# Reshaping a nanobody against a DUF3368 domain-containing protein

Target, from Methanosarcinales: MIILDNTALSALAHIDKLNIPLKLFGDTHIPECVYYEGVLKAKKSNRVDRIKKCIEKGQIKVIKSTQKDIEYAESLPKALGPGERYAIAICISEKCLIVTDDLKPRKIAKELGLDVIGTLGILRLARKRNLIGKNELRQSVEMLHEVLYFTDDLEEWVLSDNTT

Starting nanobody: QVQLVETGGGLVQPGGSLKLSCAASGSIEDFLAVGWYRQAPGKQRELVATMFSSGSIFSEDSVKGRFTISRDNAKNTVYLQMNSLKPEDTAVYYCNAVDATSGSAEYWGQGTQVTVSS

Backbone model:
Amino acid sequence: MIILDNTALSALAHIDKLNIPLKLFGDTHIPECVYYEGVLKAKKSNRVDRIKKCIEKGQIKVIKSTQKDIEYAESLPKALGPGERYAIAICISEKCLIVTDDLKPRKIAKELGLDVIGTLGILRLARKRNLIGKNELRQSVEMLHEVLYFTDDLEEWVLSDNTT
Amino acid sequence: QVQLVETGGGLVQPGGSLKLSCAASGSIEDFLAVGWYRQAPGKQRELVATMFSSGSIFSEDSVKGRFTISRDNAKNTVYLQMNSLKPEDTAVYYCNAVDATSGSAEYWGQGTQVTVSS
């Protein structure tokens, strides 16, 4: 089971690759607060429409927070956004992979013993498994520059010849 | 299919209180989210508060601490307790419910007018 935070959800929607986490890992989930910020509160856009369609098709599921998850999330540093806090809290109880891109939530999740992957890591793995082509990977990484910061080293690593 | 009907709107002085009710024609307990939106004259409809099936509550900063969303599942009813009302809270208030289990069905009430007049 994997959990997306707000940034990962938005980035995958931006590049139209919301189906890739499902193909890689199976059941893909978002916390209720991520649905709140990314769908209910968000202005209408192609990204929001893509998210709604994936939820309608059962490709992304909104996971319920338990009372323990809520209490744990509220105990986490406020420097983390709600989506990051709830994603971490759920993964503590559910033993899941967290998808998050920002440095602070990644550091905290790793310190808590969680498995972490970023959006670029998802794309690299998708390429390695031939779920996307080499040109498709390059185009997706180019589009991600519009919504994510990442280093040239990380980009080179993702785009390197990582197939047989 | 679920029908939503809002009641409890009206005219109130600044600093006053109102409690809005949204009666659902069927069970909304397992819906992903229930909530309240508002639309002031000449403005876009905006989210006010949401309650998820988990009991998690999220509200806009402008109403935080003044408005409280709640529900009674036995009555299929959602509430919005509005305290310390201000003229800028004047709007039509809409109840909303989202059922994500059957293709993201979304239901809206007809709205109830809230007017805060000095």
């Amino acid at each position: 089971m994997i959990i997306l935070d707000n940034t990962a959800l938005s980035a995958l929607a931006h590049i139209d690759k919301l189906n890739i986490p499902l193909k890689l890992f199976g059941d893909t989930h978002i916390p209720e607060c991520v649905y709140y910020e990314g769908v209910l509160k968000a202005k209408k856009s192609n990204r929001v429409d893509r998210i709604k369609k994936c939820i309608e098709k059962g490709q992304i599921k909104v996971i319920k927070s338990t009372q323990k998850d809520i209490e744990y999330a509220e105990s986490l540093p406020k420097a983390l956004g709600p989506g990051e806090r709830y994603a971490i809290a759920i993964c503590i109880s559910e033993k899941c992979l967290i998808v998050t891109d920002d440095l602070k939530p990644r550091k905290i999740a790793k310190e808590l013993g969680l498995d972490v992957i970023g959006t670029l890591g998802i794309l690299r793995l998708a390429r390695k498994r031939n779920l996307i082509g080499k040109n498709e990977l390059r185009q997706s990484v180019e589009m991600l520059h519009e919504v994510l910061y990442f280093t040239d080293d990380l980009e080179e690593w993702v785009l390197s010849d990582n197939t047989t | 299919q679920v029908q939503l009907v809002e009641t409890g709107g009206g005219l109130v002085q600044p600093g006053g209180s109102l409690k809005l009710s949204c009666a659902a024609s069927g069970s909304i307990e397992d819906f992903l989210a229930v909530g309240w939106y508002r639309q002031a004259p000449g403005k876009q409809r905006e989210l006010v508060a949401t309650m998820f099936s988990s009991g998690s509550i999220f509200s806009e900063d402008s109403v935080k601490g003044r408005f409280t969303i709640s529900r009674d599942n036995a009555k299929n009813t959602v509430y919005l307790q509005m305290n310390s009302l201000k003229p800028e809270d004047t709007a039509v208030y809409y109840c909303n419910a989202v059922d994500a289990t059957s293709g993201s069905a979304e239901y809206w009430g007809q709205g109830t007018q809230v007017t805060v007049s000095s």

The site is mostly helical. It includes the target's aromatic Tyr35, Tyr36 and Tyr86, aliphatic Leu40, Ile55, Val62 and Ile70, and charged Glu32, Lys41, Lys52, Glu56 and Lys64. At the outset, the nanobody's Leu47, Thr50, Phe52 and Phe58 gather around target Tyr36, while its CDR3 loop reaches target Glu56.

All structures and binding changes here are computed predictions, not experimental observations. Each step mutates the current lead, the best design so far, and is compared with it. Nanobody numbering is sequential, and mutations are always in the nanobody.

## Step 1: leucine in place of Thr101, valine in place of Gly103

Both positions lie in CDR3. Thr101 makes no lasting contact, and Gly103 only grazes target Glu56.

The variant scores above the starting design and becomes the current lead. Val103 packs against the target's Tyr35, Lys52 and Ile55, while Leu101 has no stable partner. Nearby, Ser102 and the backbone of Ser104 gain hydrogen bonds to target Glu56, and Glu106 forms a salt bridge with target Lys52. Valine plausibly covers greasy surface and steadies the loop, though the credit belongs to the pair.

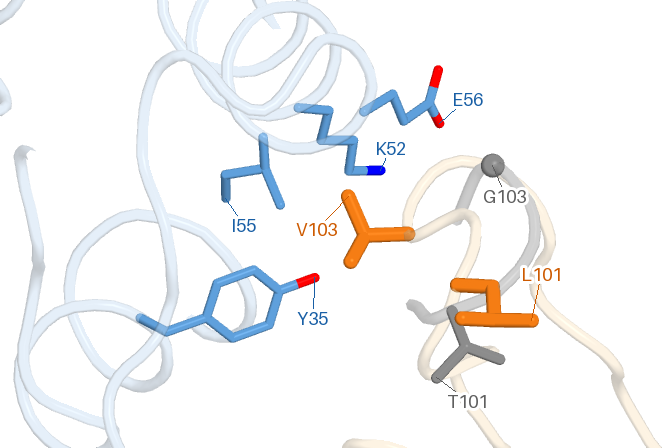
Valine at 103 and leucine at 101 with target Tyr35, Lys52, Ile55 and Glu56; old side chains are gray, new ones orange and target residues blue. The close-ups each come from a single predicted structure, whose polar contacts are dashed; the text counts only contacts that most of the models share.

## Step 2: proline in place of Ala33, leucine in place of Val103

Ala33, in CDR1, brushes target Leu40. Val103 rests on the target's Tyr35, Lys52 and Ile55.

Predicted affinity is far lower, and no reliable binding arrangement emerges. Proline may distort the backbone, or the longer leucine may fit poorly against the helices.

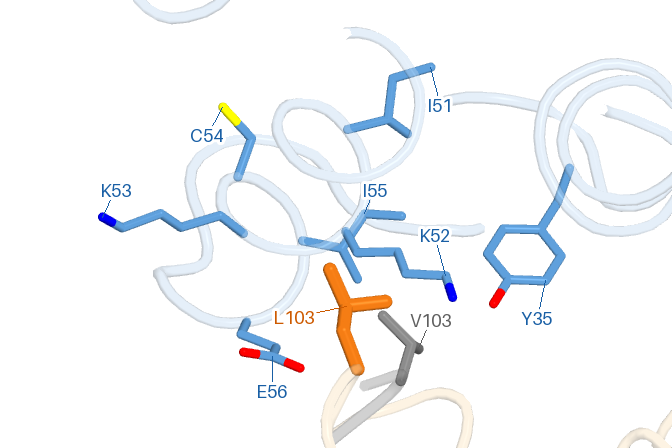
Leucine at 103 near target Tyr35, Lys52, Ile55 and Glu56.

## Step 3: glutamate in place of Val98, arginine in place of Val103

Val98, in CDR3, lightly touches target Tyr35 and Leu40, and Val103 shares the contact with that tyrosine.

This pair scores far below the lead, with its placement uncertain. Both mutations bring charge toward nonpolar surface, where shedding water is probably costly.

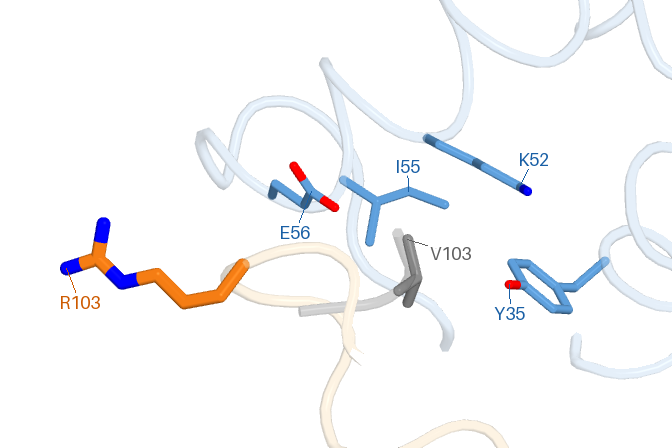
Arginine at 103 near target Tyr35, Lys52, Ile55 and Glu56.

## Step 4: leucine in place of Ser102

Ser102 hydrogen-bonds to target Glu56.

Predicted affinity is higher, so Leu102 is carried forward. It packs against the same glutamate, while Val103 loses contact with target Tyr35. A charged side chain also has a hydrocarbon stem, and covering it may be worth more than an exposed hydrogen bond.

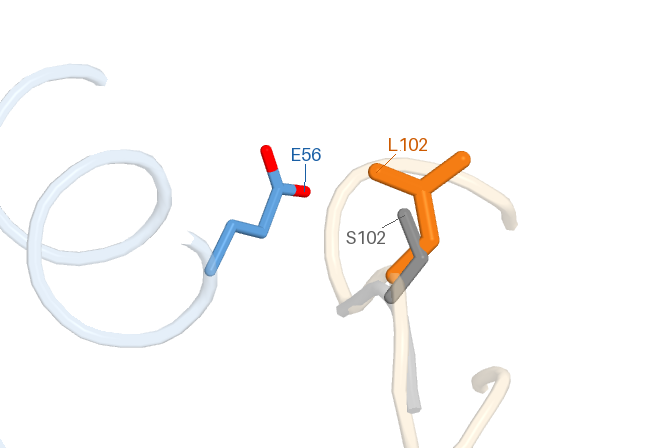
Leucine at 102 beside target Glu56.

## Step 5: arginine in place of Ser54, threonine in place of Ser104

Ser54, in CDR2, hydrogen-bonds to target Glu32 and leans on target Lys64. Ser104 bonds to target Glu56 through both side chain and backbone.

The result scores far below the lead. Arg54 gives up the Glu32 bond and gains a backbone bond to Lys64. Thr104 packs on target Lys52 and Glu56 and keeps its side-chain bond, but the backbone bonds from positions 103 and 104 to Glu56 disappear. Phe58 also leaves target Tyr86. The extra bulk likely disturbs closely fitted polar contacts.

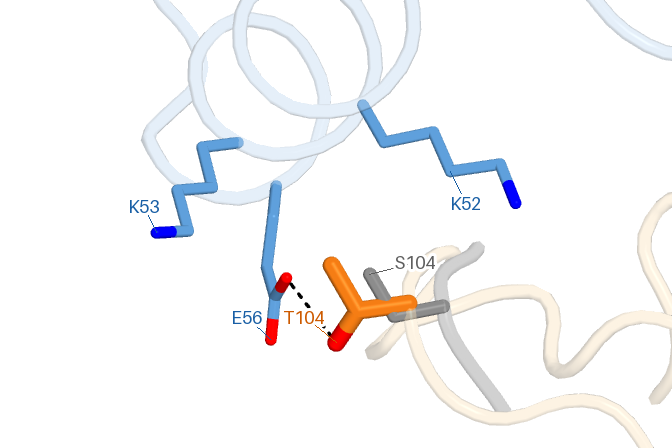
Threonine at 104 with target Lys52, Lys53 and Glu56.

## Step 6: tyrosine in place of Phe52, threonine in place of Ser104

Phe52, in CDR2, nestles against the target's Glu32, Tyr35 and Tyr36, while Ser104 holds target Glu56.

Predicted affinity falls sharply, and the complex cannot be modelled with confidence. Tyrosine's hydroxyl may lack room or a partner, though threonine, also present in step 5, could be responsible.

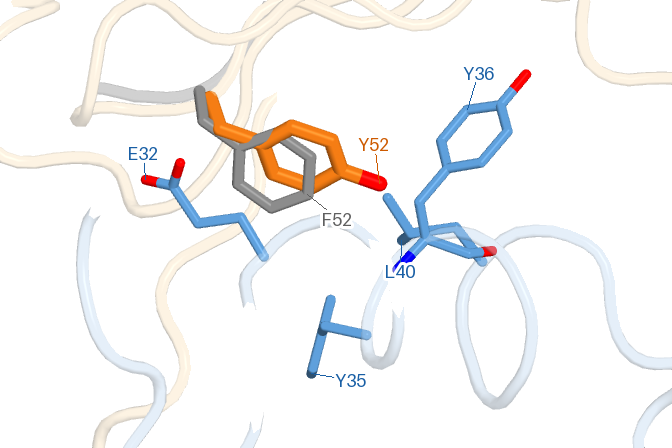
Tyrosine at 52 among target Glu32, Tyr35, Tyr36 and Leu40.

## Step 7: lysine in place of Leu32, leucine in place of Val103

Leu32, in CDR1, packs on target Tyr35 and Val62. In the current lead, Val103 lies against the target's Lys52, Ile55 and Glu56, with a backbone hydrogen bond to that glutamate.

The variant scores well below the lead. It docks differently, and neither new residue keeps a steady contact. Lysine seems ill suited to a greasy patch, and leucine at 103 again accompanies a large loss.

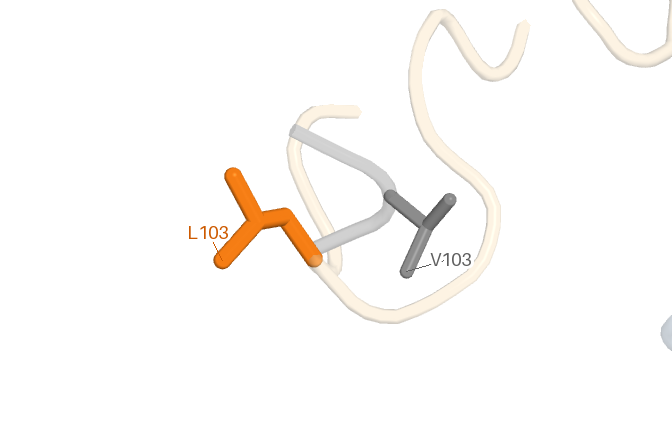
Leucine at 103, with no target residue near enough to show.

## Step 8: asparagine in place of Leu32, isoleucine in place of Phe58

Leu32 covers target Tyr35 and Val62, while Phe58, in CDR2, contacts the target's Cys33, Tyr36 and Tyr86.

Predicted affinity is much lower, with no dependable model of the complex. Asparagine is polar and isoleucine lacks a flat ring, so both hydrophobic patches may suffer.

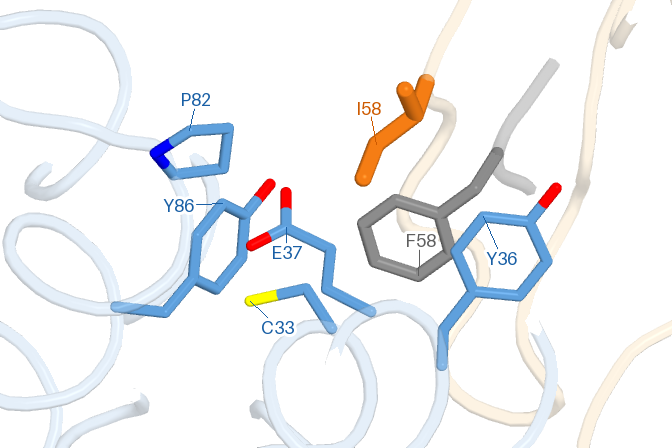
Isoleucine at 58 near target Cys33, Tyr36 and Tyr86.

## Step 9: serine in place of Asp30

Asp30, in CDR1, has no persistent contact with the target.

The variant scores about level with the lead, which stays unchanged. Serine finds no partner either, suggesting that this position matters little to the interface.

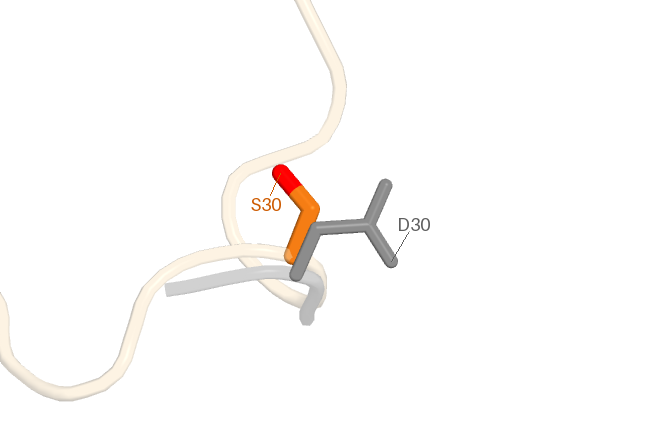
Serine at 30, with no target residue within drawing range.

## Step 10: methionine in place of Val98, aspartate in place of Val103

Val98 skims target Tyr35 and Leu40, and Val103 sits against the target's Lys52, Ile55 and Glu56.

A large drop in predicted affinity follows, and the docking is unresolved. Aspartate would put negative charge beside target Glu56 and Ile55, a likely penalty, but methionine's share is unknown.

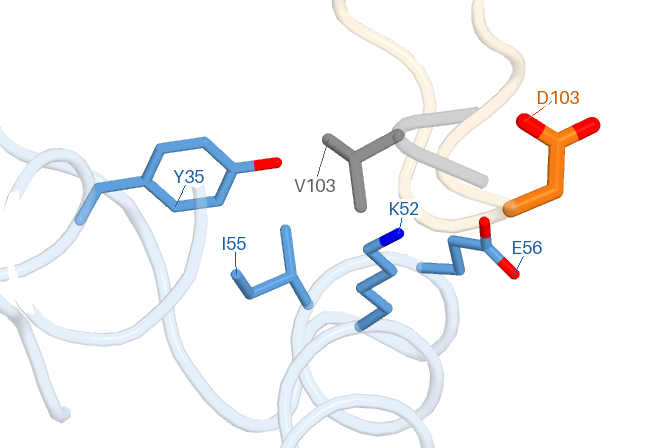
Aspartate at 103 near target Tyr35, Lys52, Ile55 and Glu56.

## Step 11: glutamate in place of Phe58, alanine in place of Val103

Phe58 lies on the target's Cys33, Tyr36 and Tyr86, and Val103 on its Lys52, Ile55 and Glu56.

This combination scores far lower and yields no trustworthy complex. Trading a ring for a charge probably undermines the aromatic patch, while alanine offers less packing surface than valine.

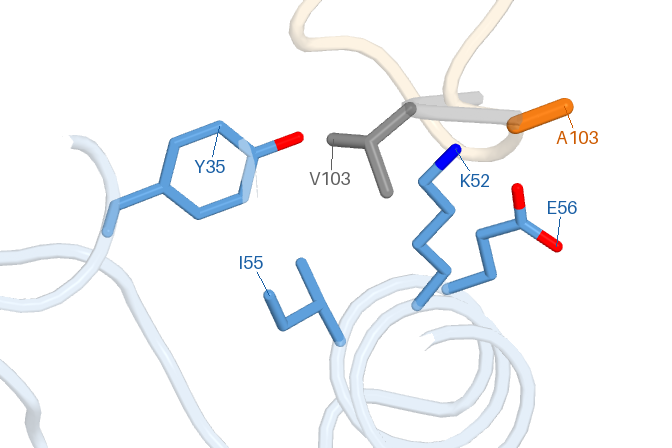
Alanine at 103 near target Tyr35, Lys52, Ile55 and Glu56.

## Step 12: threonine in place of Val103, aspartate in place of Ser104

Both residues hydrogen-bond to target Glu56, and Val103 also packs on target Lys52 and Ile55.

Predicted affinity is far lower, without a convincing placement. Threonine keeps valine's shape but adds polarity, and aspartate replaces a hydroxyl donor with a charge that Glu56 would be expected to repel.

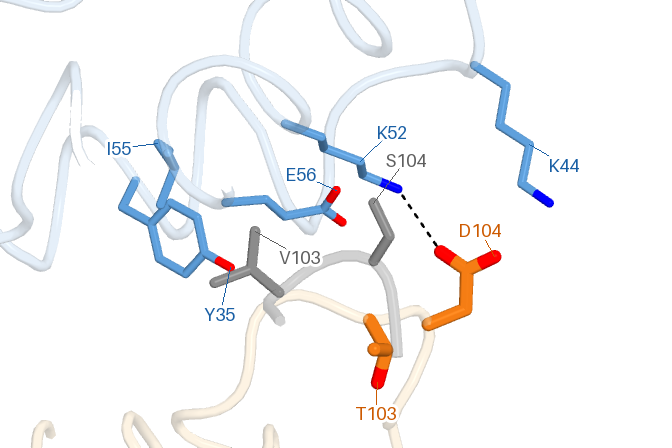
Threonine at 103 and aspartate at 104 near target Tyr35, Lys52, Ile55 and Glu56.

## Step 13: valine in place of Ser56, threonine in place of Ile57

In CDR2, Ser56 hydrogen-bonds to target Glu32, while Ile57 makes no regular contact.

The pair scores far above the lead and takes its place. Val56 packs against the target's Glu32, Ile70 and Tyr86, and Ser54 adds a backbone hydrogen bond to Glu32. Valine appears to fill a nonpolar niche while its neighbor satisfies the glutamate. Thr57 has no steady partner, but an indirect contribution remains possible.

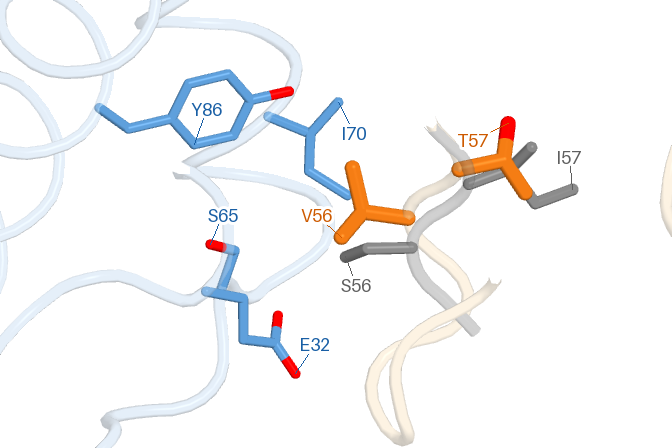
Valine at 56 and threonine at 57 with target Glu32, Ser65, Ile70 and Tyr86.

## Step 14: glycine in place of Ser104

Ser104 grips target Glu56 with its hydroxyl and its backbone.

This mutation alone makes predicted affinity far lower. Gly104 scarcely reaches Glu56, and packing is lost between Leu102 and target Glu56, Val56 and target Glu32, and Thr50 and target Leu40. The serine therefore seems to anchor CDR3 and help seat the whole nanobody.

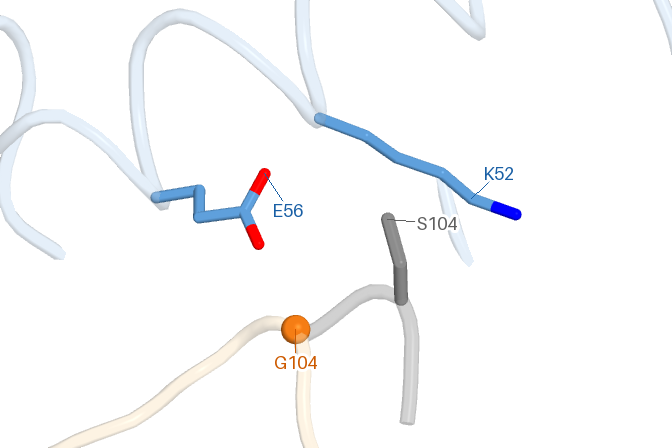
Glycine at 104 with target Lys52 and Glu56.

## Step 15: tyrosine in place of Phe52, asparagine in place of Glu106

Phe52 contacts the target's Glu32, Tyr35 and Tyr36. Glu106, in CDR3, pairs with target Lys52.

The variant scores far below the lead, and its position on the target is unsettled. Neutral asparagine cannot form the salt bridge. Tyrosine at 52 has now accompanied two large losses, which casts suspicion on it without isolating its effect.

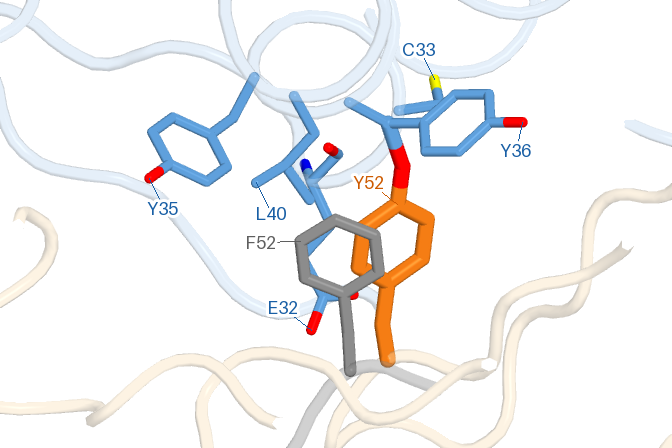
Tyrosine at 52 among target Glu32, Cys33, Tyr35, Tyr36 and Leu40.

## Step 16: methionine in place of Leu32, aspartate in place of Ser54

Leu32 rests on target Tyr35 and Val62. Ser54 bonds to target Glu32 through side chain and backbone, and touches target Lys64.

Predicted affinity drops steeply. Met32 keeps leucine's partners. Asp54 still touches Lys64 and bonds to the backbone of target Ser65, but now sets its negative charge close to Glu32, which also loses contact with Val56. Repulsion and the lost Glu32 hydrogen bonds are the likeliest explanation.

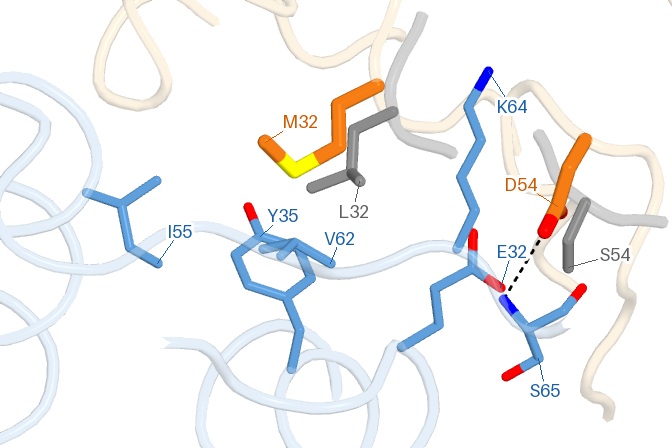
Aspartate at 54 and methionine at 32 with target Glu32, Tyr35, Val62, Lys64 and Ser65.

## The resulting design

The best design comes from step 13 and carries Val56, Thr57, Leu101, Leu102 and Val103. Its predicted affinity is far higher than the starting nanobody's, and its interface is modelled with confidence.

Final nanobody: QVQLVETGGGLVQPGGSLKLSCAASGSIEDFLAVGWYRQAPGKQRELVATMFSSGVTFSEDSVKGRFTISRDNAKNTVYLQMNSLKPEDTAVYYCNAVDALLVSAEYWGQGTQVTVSS

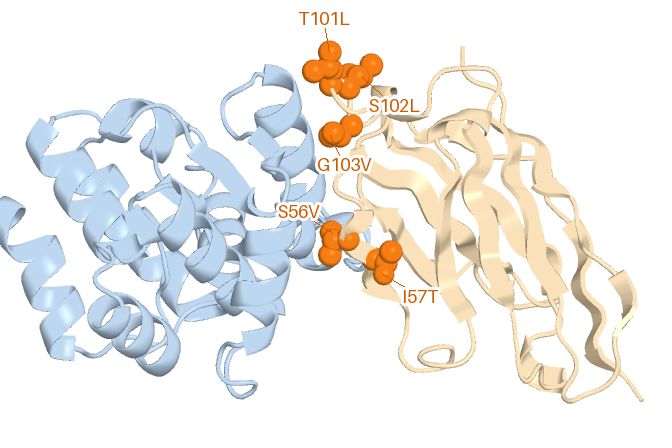
The final complex, with the target pale blue, the nanobody pale orange and side chains that differ from the start as orange spheres.

## What this target wants

The predictions favor hydrophobic cover around target Tyr35 and Tyr36, supplied by the nanobody's Leu32, Leu47, Thr50, Phe52 and Phe58, with Glu60 hydrogen-bonding to Tyr36. They also favor compact valines at 56, against target Ile70 and Tyr86, and at 103, against target Lys52 and Ile55.

Each of the target's two key glutamates suits a small hydrogen-bond donor flanked by nonpolar packing. Ser54 and Val56 serve Glu32, while Ser104, Val103 and Leu102 serve Glu56. The nanobody's Glu106 adds a salt bridge to target Lys52.

The predictions disfavor enlarging, removing or charging those serine side chains, placing polar groups on the hydrophobic patches, and replacing Val103 or either phenylalanine. Most of these warnings come from paired mutations, so the firmest single-position lessons are to prefer leucine over serine at 102 and serine over glycine at 104.